# Fitting a helical minibinder to the strands of an SH3 domain-containing protein

The surface this binder covers is a stretch of beta strands, edged by loops, on an SH3 domain-containing protein from Gammaproteobacteria. Hydrophobic side chains lie there among charged and polar ones, and the 72-residue minibinder sets its second and third helices against them. Every structure and binding outcome described here is computed rather than measured.

Target sequence: MAFISLSNLAAKTGRVVQSQHVTATQTKKSTGAVELGFRLSKSAMDETGIAIGDRVDILYDKDENQWMIKKISGGGFGVSGQKNKHGGYSSCAVRLTLRPGFPRLSEDEDENKKLLSDDSVTQLSEGVIIFRLSDE

Starting binder sequence: MSLLEEGVALLRELLAEAAAKYPGEEGRERAEDIILMEMIREFRRRGMSNEDLRQLIKEYNRIVRELRAAQQ

Predicted complex (target, then binder):
């Protein structure tokens, strides 16, 4: 069966202020480095309490194709973002440079790739978000 | 015993074991992260509902907090 949801497709191709809990990107930068990024929506930030300035770990379960971003006391990756005109945040991001052995969204490092979390299986709790990415 | 109660009991055992095995914060946090990922994988496979998985994660956080407070 090869049916696709036009509403899901439209959501993935349009600009939506309130999208899925997590947006993951893989982008080749002009320096040649490949960056993996995870953007958490405002609702995901509110439910987890993950905020700009926090440190997080990123775990990937290859067998279940499942990711976890979890707040930690130190080390890990920094959470960044920009304040809006009202002094709040509409989202936050965690970015890292891909290294050998890191999981990838696309085997083609020259491809810019964007995947959205499947929110029907996303788990949100204090300090943690566990998710799977759509289309992969 | 319900599937959720089984999960909470197993979490308590594994997290206590990790706290005893890894007194350093870095090693213990890593073990806690892995335990959570593996528990979610296992109990989803056993048919735990999304609502109960969310509760399991809440219990995980509570147990971790309790164990750290006990070491102060």
């Amino acid at each position: 069966m090869a049916f696709i949801s036009l509403s899901n497709l439209a959501a993935k191709t349009g600009r939506v202020v309130q999208s899925q809990h997590v947006t993951a990107t893989q982008t080749k930068k002009s320096t040649g480095a490949v960056e993996l990024g995870f953007r958490l929506s405002k609702s995901a930030m509110d439910e987890t309490g993950i905020a700009i300035g926090d440190r997080v770990d990123i775990l990937y379960d290859k067998d279940e194709n499942q990711w976890m971003i979890k707040k930690i006391s130190g080390g890990g990756f920094g959470v960044s973002g920009q304040k809006n005109k009202h002094g709040g945040y509409s989202s936050c991001a965690v970015r890292l440079t891909l290294r050998p052995g890191f999981p990838r969204l696309s085997e083609d490092e020259d491809e810019n790739k964007k995947l959205l979390s499947d929110d029907s299986v996303t788990q949100l709790s204090e300090g943690v978000i566990i998710f799977r990415l759509s289309d992969e | 015993m319900s599937l959720l109660e089984e999960g909470v009991a197993l979490l308590r055992e594994l997290l206590a074991e990790a706290a005893a095995k890894y007194p350093g914060e870095e090693g213990r946090e890593r073990a806690e992260d892995i335990i959570l990922m593996e528990m979610i994988r296992e109990f989803r496979r056993r048919g735990m509902s999304n609502e109960d998985l969310r509760q399991l994660i809440k219990e995980y956080n509570r147990i971790v907090r309790e164990l750290r407070a006990a070491q102060q």

Each candidate adds one or two mutations to the parent, meaning the best design so far. Mutations are always in the binder.

## Where the two helices meet the strands

Can you tell me what arginine 44 to leucine, together with arginine 54 to alanine, does to affinity? It lowers predicted affinity sharply. In the parent, Arg44 on helix 2 hydrogen bonds to the target's Gln66, while Arg54 on helix 3 forms a salt bridge with target Glu47 and a backbone hydrogen bond to target Gln123.

Leucine removes a positive charge near the target's Arg132, but neither new side chain can make polar contacts. The candidate has no reliable modelled position on the target, and the two mutations cannot be judged separately. We keep the starting design.

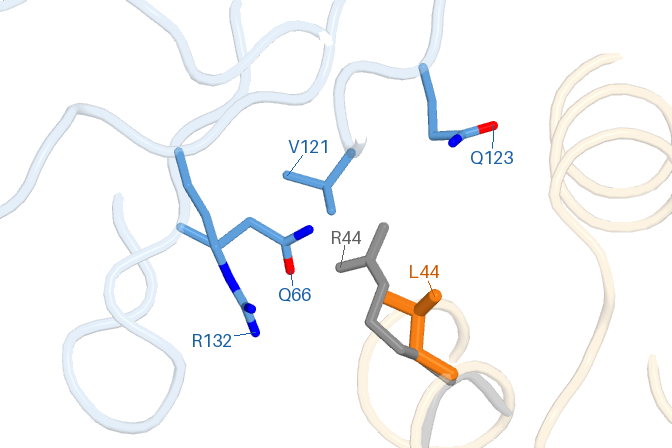
Arginine 44 to leucine is shown near target Gln66, Val121, Gln123 and Arg132, with the old side chain gray, the new one orange and the target's residues blue. Here and below, any dashes link polar atoms that lie close in one sampled model; a bond that most other predictions lack is treated as absent in the text.

Does tyrosine 60 to aspartate reduce binding to the target? Yes, it reduces predicted binding. The binder's Tyr60, on helix 3, rests against the target's Lys70, which aspartate hardly reaches. An acid beside a lysine sounds attractive, but lysine also has a long hydrocarbon stem, and a ring probably covers it better. The tyrosine stays.

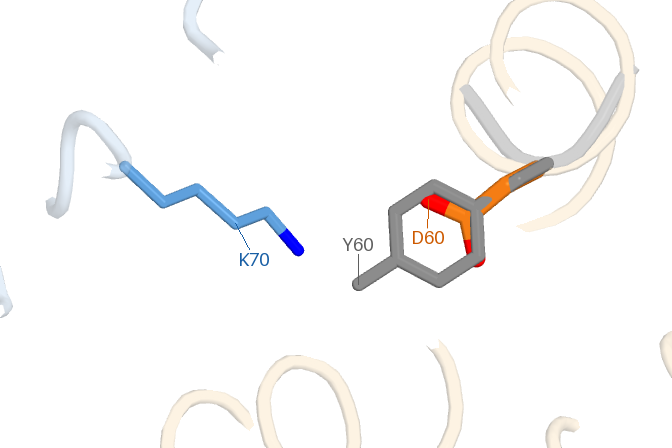
Tyrosine 60 to aspartate is shown beside target Lys70.

Does valine 64 to glutamine weaken binding? Yes, in the prediction it does. Val64 on helix 3 has no consistent contact with the target, and glutamine only grazes target Lys70. The contacts do not explain the loss, and the candidate is set aside.

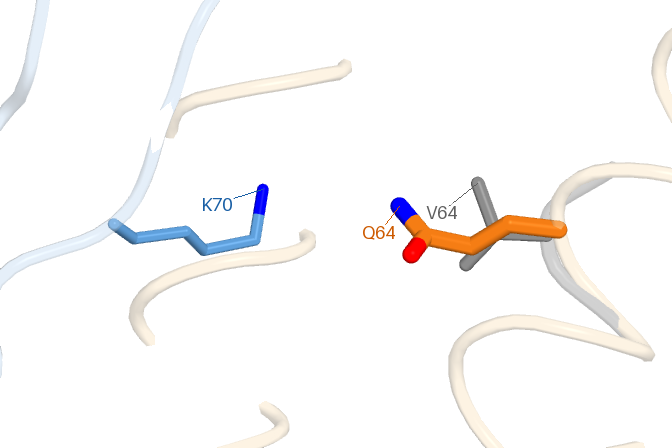
Valine 64 to glutamine is shown with target Lys70.

Assume glutamate 29 to leucine and methionine 37 to leucine are introduced. Is binding predicted to drop? Yes, it is, so the parent stands. Both positions lie on helix 2. Glu29 lies against the target's Ile72 and Ser73 and hydrogen bonds to that serine, while Met37 spreads over target Leu59, Tyr60, Asp61, Gln66 and Met68.

Leucine lacks both glutamate's hydrogen-bonding group and methionine's flexible reach. Either loss could matter, but the candidate's placement is too uncertain to tell.

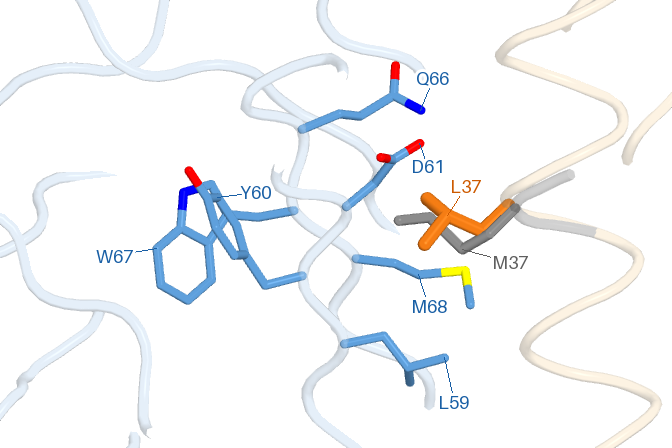
Methionine 37 to leucine is shown among target Leu59, Tyr60, Asp61, Gln66, Trp67 and Met68.

If we swap in the leucine 53 to asparagine variant, does the binder hold onto the target any differently? Yes, it is predicted to hold less well. Either residue at this helix 3 position merely brushes target Gln123. Elsewhere, however, binder Leu36 loses contact with target Ile130, and binder Asn50 loses its hydrogen bond to Gln123. Asparagine is a poorer helix former and may disturb how the helices sit, so leucine is kept.

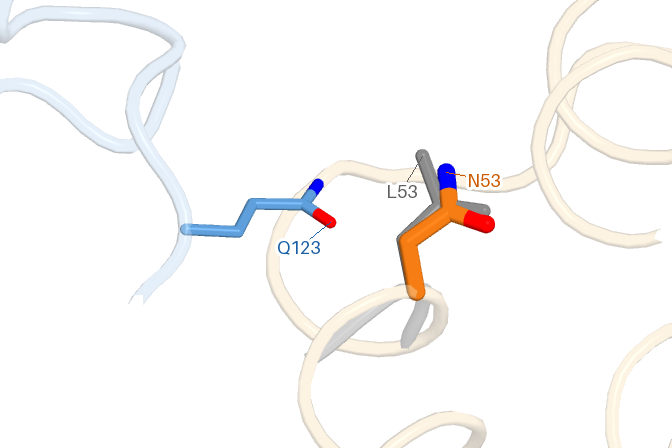
Leucine 53 to asparagine is shown near target Gln123, with the old binder laid onto the new pose.

If we change methionine 48 to alanine and tyrosine 60 to phenylalanine, do we lose affinity? No, we gain predicted affinity, and this candidate becomes the parent. Position 48, in a loop, makes no lasting target contact in either form. Phe60 still leans on target Lys70, suggesting that the ring is sufficient without its hydroxyl.

Other contacts shift too. Binder Ile40 takes over from Leu36 against target Ile130, and binder Arg44 now presses on target Gln66 and hydrogen bonds to the backbone of target Val121. Binder Arg54 gives up its salt bridge and backbone hydrogen bond. Neither mutation can take the credit alone.

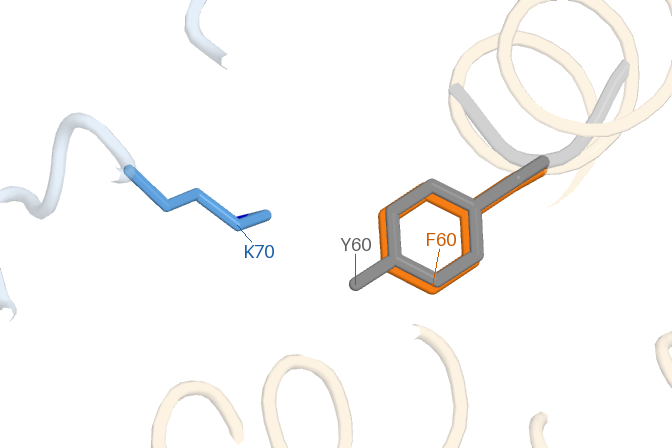
Tyrosine 60 to phenylalanine is shown beside target Lys70.

## The acidic patch and the strand beside helix 3

What do arginine 41 to tyrosine and arginine 54 to tryptophan do to affinity? Together they lower computed affinity greatly. Arg41 on helix 2 forms a salt bridge with the target's Asp61 and touches its Glu64, whereas Arg54 now only skims target Gln123 and Leu124. Losing a positive charge at this acidic patch is a plausible cause, though tryptophan's bulk may contribute. No dependable complex emerges, and both mutations are dropped.

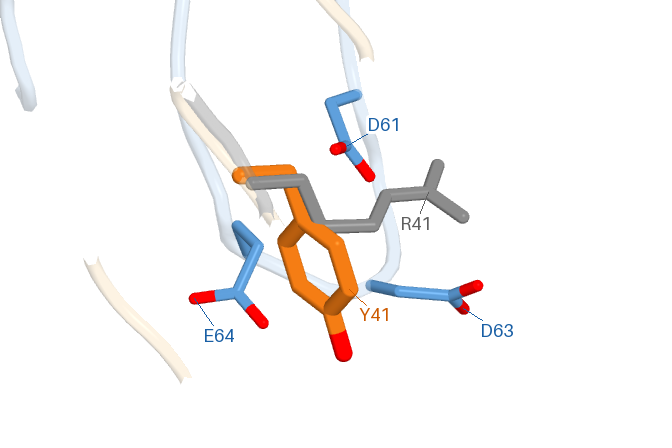
Arginine 41 to tyrosine is shown near target Asp61, Asp63 and Glu64, with the candidate laid onto the parent's pose.

Does methionine 37 to serine, paired with arginine 41 to glycine, reduce binding? Yes, it reduces predicted binding severely, and the parent stays. Serine is probably too small to replace Met37 across the strands, where its partners now include target Trp67. Glycine offers target Asp61 no charge and tends to loosen helices. These remain inferences, since the candidate cannot be placed with confidence.

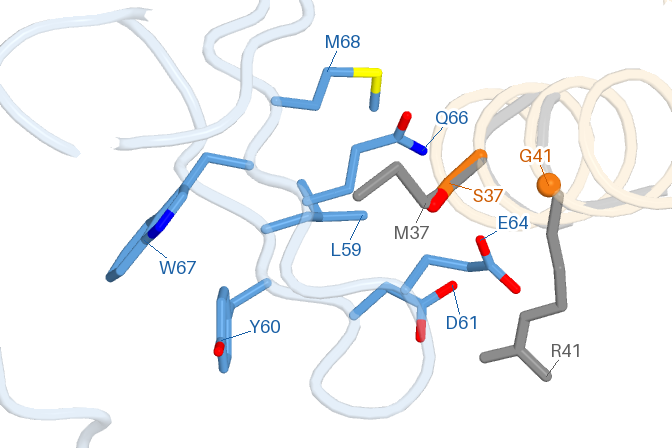
Methionine 37 to serine and arginine 41 to glycine are laid onto the parent's pose near target Leu59, Asp61, Glu64, Gln66 and Met68.

Does arginine 54 to glutamate weaken binding? Yes, it is expected to. Arginine lightly touches target Gln123 and Leu124, and glutamate keeps only the faint contact with Gln123. With so little contact lost, repulsion from the target's nearby Glu47 is one possible explanation. Glutamate is not carried forward.

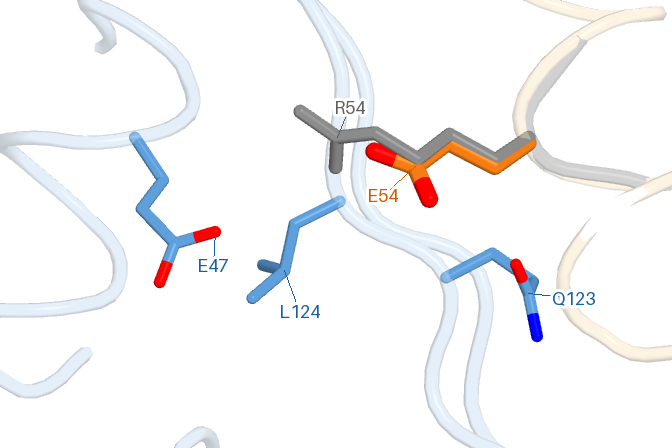
Arginine 54 to glutamate is shown with target Glu47, Gln123 and Leu124.

Suppose we introduce arginine 41 to phenylalanine and asparagine 61 to histidine. Is binding predicted to drop? Yes, and steeply. Phenylalanine cannot reproduce Arg41's salt bridge with target Asp61, and histidine may not preserve the hydrogen bond from Asn61, on helix 3, to the backbone of target Glu126. The new contacts are unresolved, and we keep the parent.

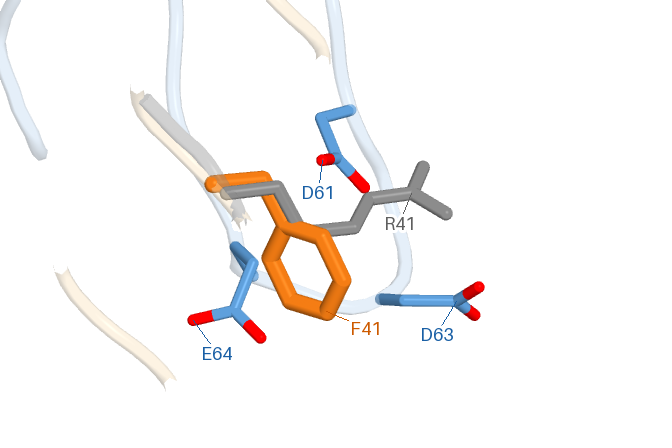
Arginine 41 to phenylalanine is laid onto the parent's pose beside target Asp61, Asp63 and Glu64.

If we swap in arginine 54 to glutamine, does the binder hold on any differently? Yes, it is predicted to hold on better. Where arginine makes only glancing contact, glutamine hydrogen bonds to the backbone of target Leu124. Glutamine is about the size of glutamate, so its neutral amide, which can both donate and accept hydrogen bonds, likely makes the difference. This candidate is the new parent.

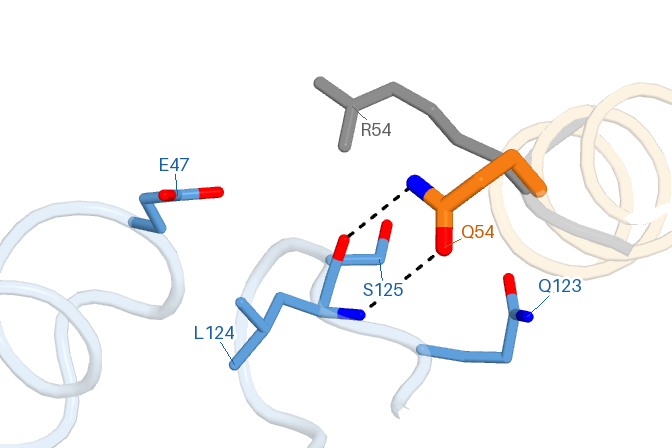
Arginine 54 to glutamine is shown with target Glu47, Gln123, Leu124 and Ser125.

If we change arginine 41 to histidine and arginine 65 to asparagine, do we lose affinity? Yes, predicted affinity falls a long way. In this parent, Arg41 forms salt bridges with target Asp61 and Asp63, and Arg65 on helix 3 pairs with target Glu126. The shorter, largely neutral replacements probably forfeit those attractions, although there is no trustworthy arrangement to inspect. Both arginines stay.

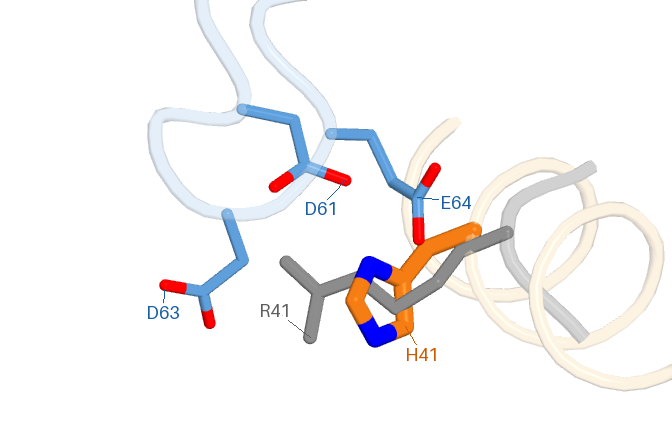
Arginine 41 to histidine is shown near target Asp61, Asp63 and Glu64.

## The target's Ser73 loop and hydrophobic strand surface

Can you tell what glutamate 29 to glutamine does to affinity? It lowers modelled affinity drastically, so glutamate stays. Yet Gln29 keeps the same packing against target Ile72 and Ser73 and the same hydrogen bonds to the serine. Farther along the helix, binder Leu36 gains contact with target Val128, and binder Met37 loses touch with target Gln66. The negative charge may matter, but these small shifts do not explain so large a loss.

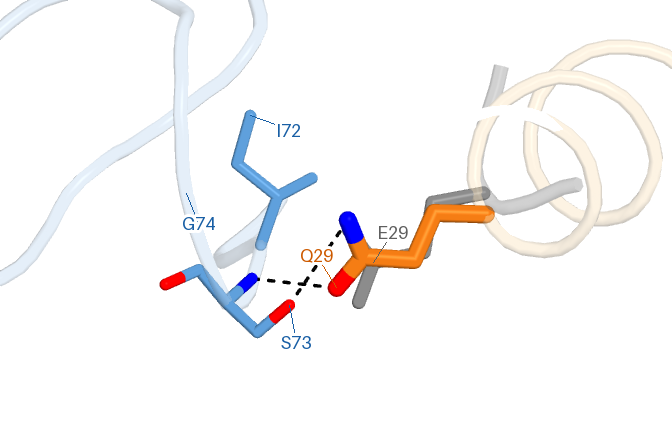
Glutamate 29 to glutamine is shown beside target Ile72, Ser73 and Gly74.

Does isoleucine 40 to leucine reduce binding? Yes, it reduces computed binding, and the parent is retained. Both side chains reach from helix 2 to target Ile130, but with leucine, binder Asn50 loses its hydrogen bond to target Gln123. Moving the branch point away from the backbone may alter how the helices sit.

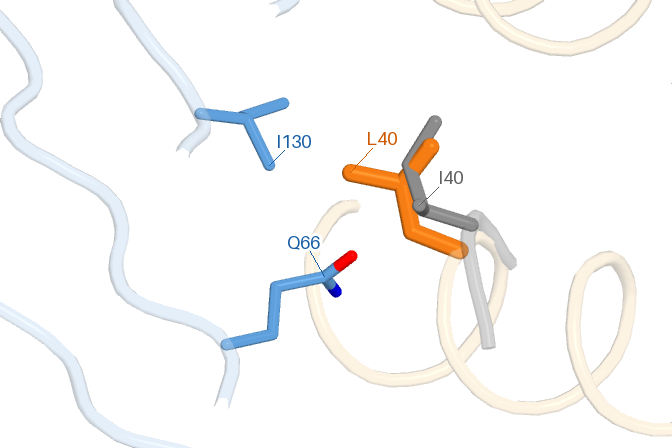
Isoleucine 40 to leucine is shown with target Gln66 and Ile130.

Does methionine 37 to tyrosine weaken binding? Yes, predicted binding is far weaker. Flexible Met37 fits against the target's Leu59 to Asp61 and Gln66 to Met68 segments, while the tyrosine candidate finds no convincing bound position. Alongside the leucine and serine candidates, this lone mutation suggests that the site prefers a long, slender, nonpolar side chain. Methionine remains.

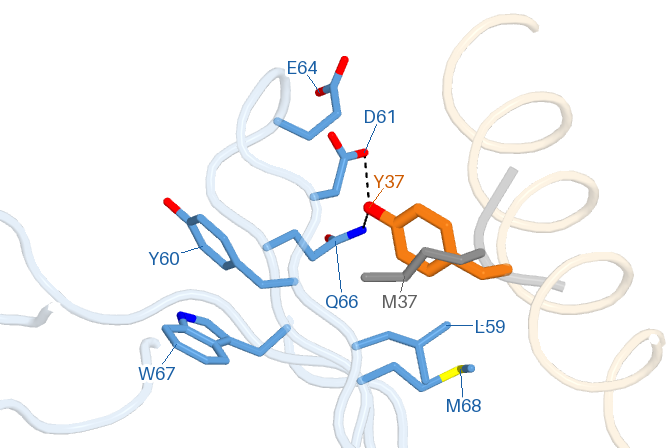
Methionine 37 to tyrosine is shown among target Leu59, Tyr60, Asp61, Glu64, Gln66, Trp67 and Met68.

Assume isoleucine 40 to valine is introduced. Is binding predicted to drop? No, it is predicted to rise, and Val40 joins the parent. Valine meets target Ile130 just as isoleucine does, so the contacts alone do not explain the gain. Unlike leucine, it keeps isoleucine's branch next to the backbone, and its smaller size may allow an easier fit.

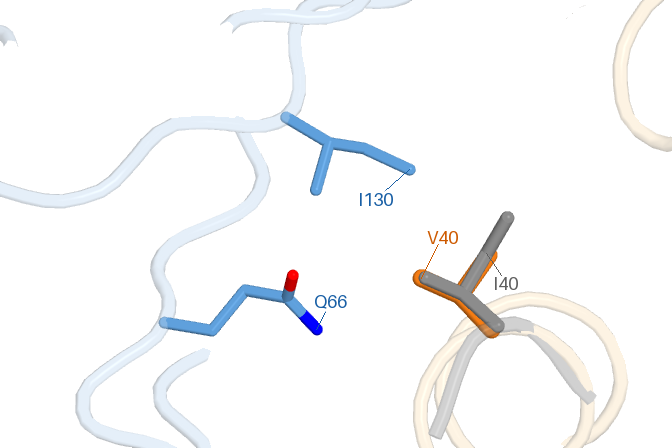
Isoleucine 40 to valine is shown with target Gln66 and Ile130.

If we swap in glycine 27 to proline and isoleucine 57 to leucine, does the binder's hold change? Yes, its predicted hold improves, and both mutations are kept. On helix 3, Leu57 retains isoleucine's contacts with target Gln123, Ser125 and Ile130 and also reaches target Val128.

Position 27 has no regular target contact before or after, but proline may stiffen the start of helix 2. Nearby, binder Glu25 gains a hydrogen bond to target Ser73, and binder Glu26 and Asp33 settle against target Gly74 and Asp57, respectively. Binder Arg41 no longer rests on target Glu64. Either mutation, or both, could account for the gain.

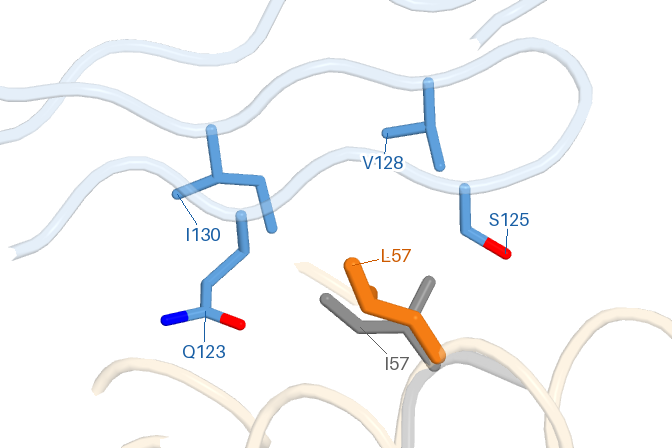
Isoleucine 57 to leucine is shown with target Gln123, Ser125, Val128 and Ile130.

## The interface as a whole

That candidate is the best overall and is predicted to bind far better than the starting design. Its new residues are Pro27, Val40, Ala48, Gln54, Leu57 and Phe60.

Final binder sequence: MSLLEEGVALLRELLAEAAAKYPGEEPRERAEDIILMEMVREFRRRGASNEDLQQLLKEFNRIVRELRAAQQ

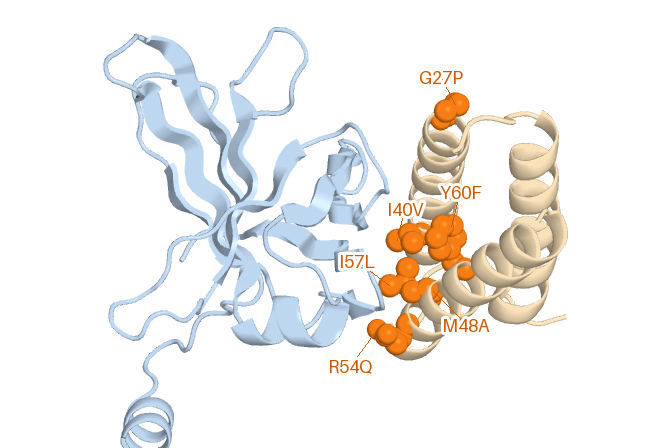
The whole final complex is shown with the target pale blue, the binder pale orange and the side chains that differ from the start as orange spheres.

What does this target want from a binder? The predictions favor nonpolar side chains of particular shapes over the strands: methionine at binder position 37, compact valine at 40 against target Ile130, and an aromatic ring at 60 along target Lys70. Leucine at 57 and proline at 27 are favored as a pair.

Around that center, they favor glutamate at 29 beside target Ser73 and glutamine at 54 against the backbone of target Leu124. They also support keeping binder Arg41 at the acidic patch, Arg44 by target Gln66, and Asn61 and Arg65 by target Glu126, though each is changed only alongside another mutation. The salt bridges from binder Arg30 to target Asp57 and from binder Asp33 to target Lys70 appear in both the starting and final models but go untested.

The predictions argue against an aromatic ring at 37, leucine at 40, acids at 54 or 60, and removing the charge at 29 or 41. They also favor leaving binder Leu53 and Val64 nonpolar, since even a residue with little target contact can affect predicted binding.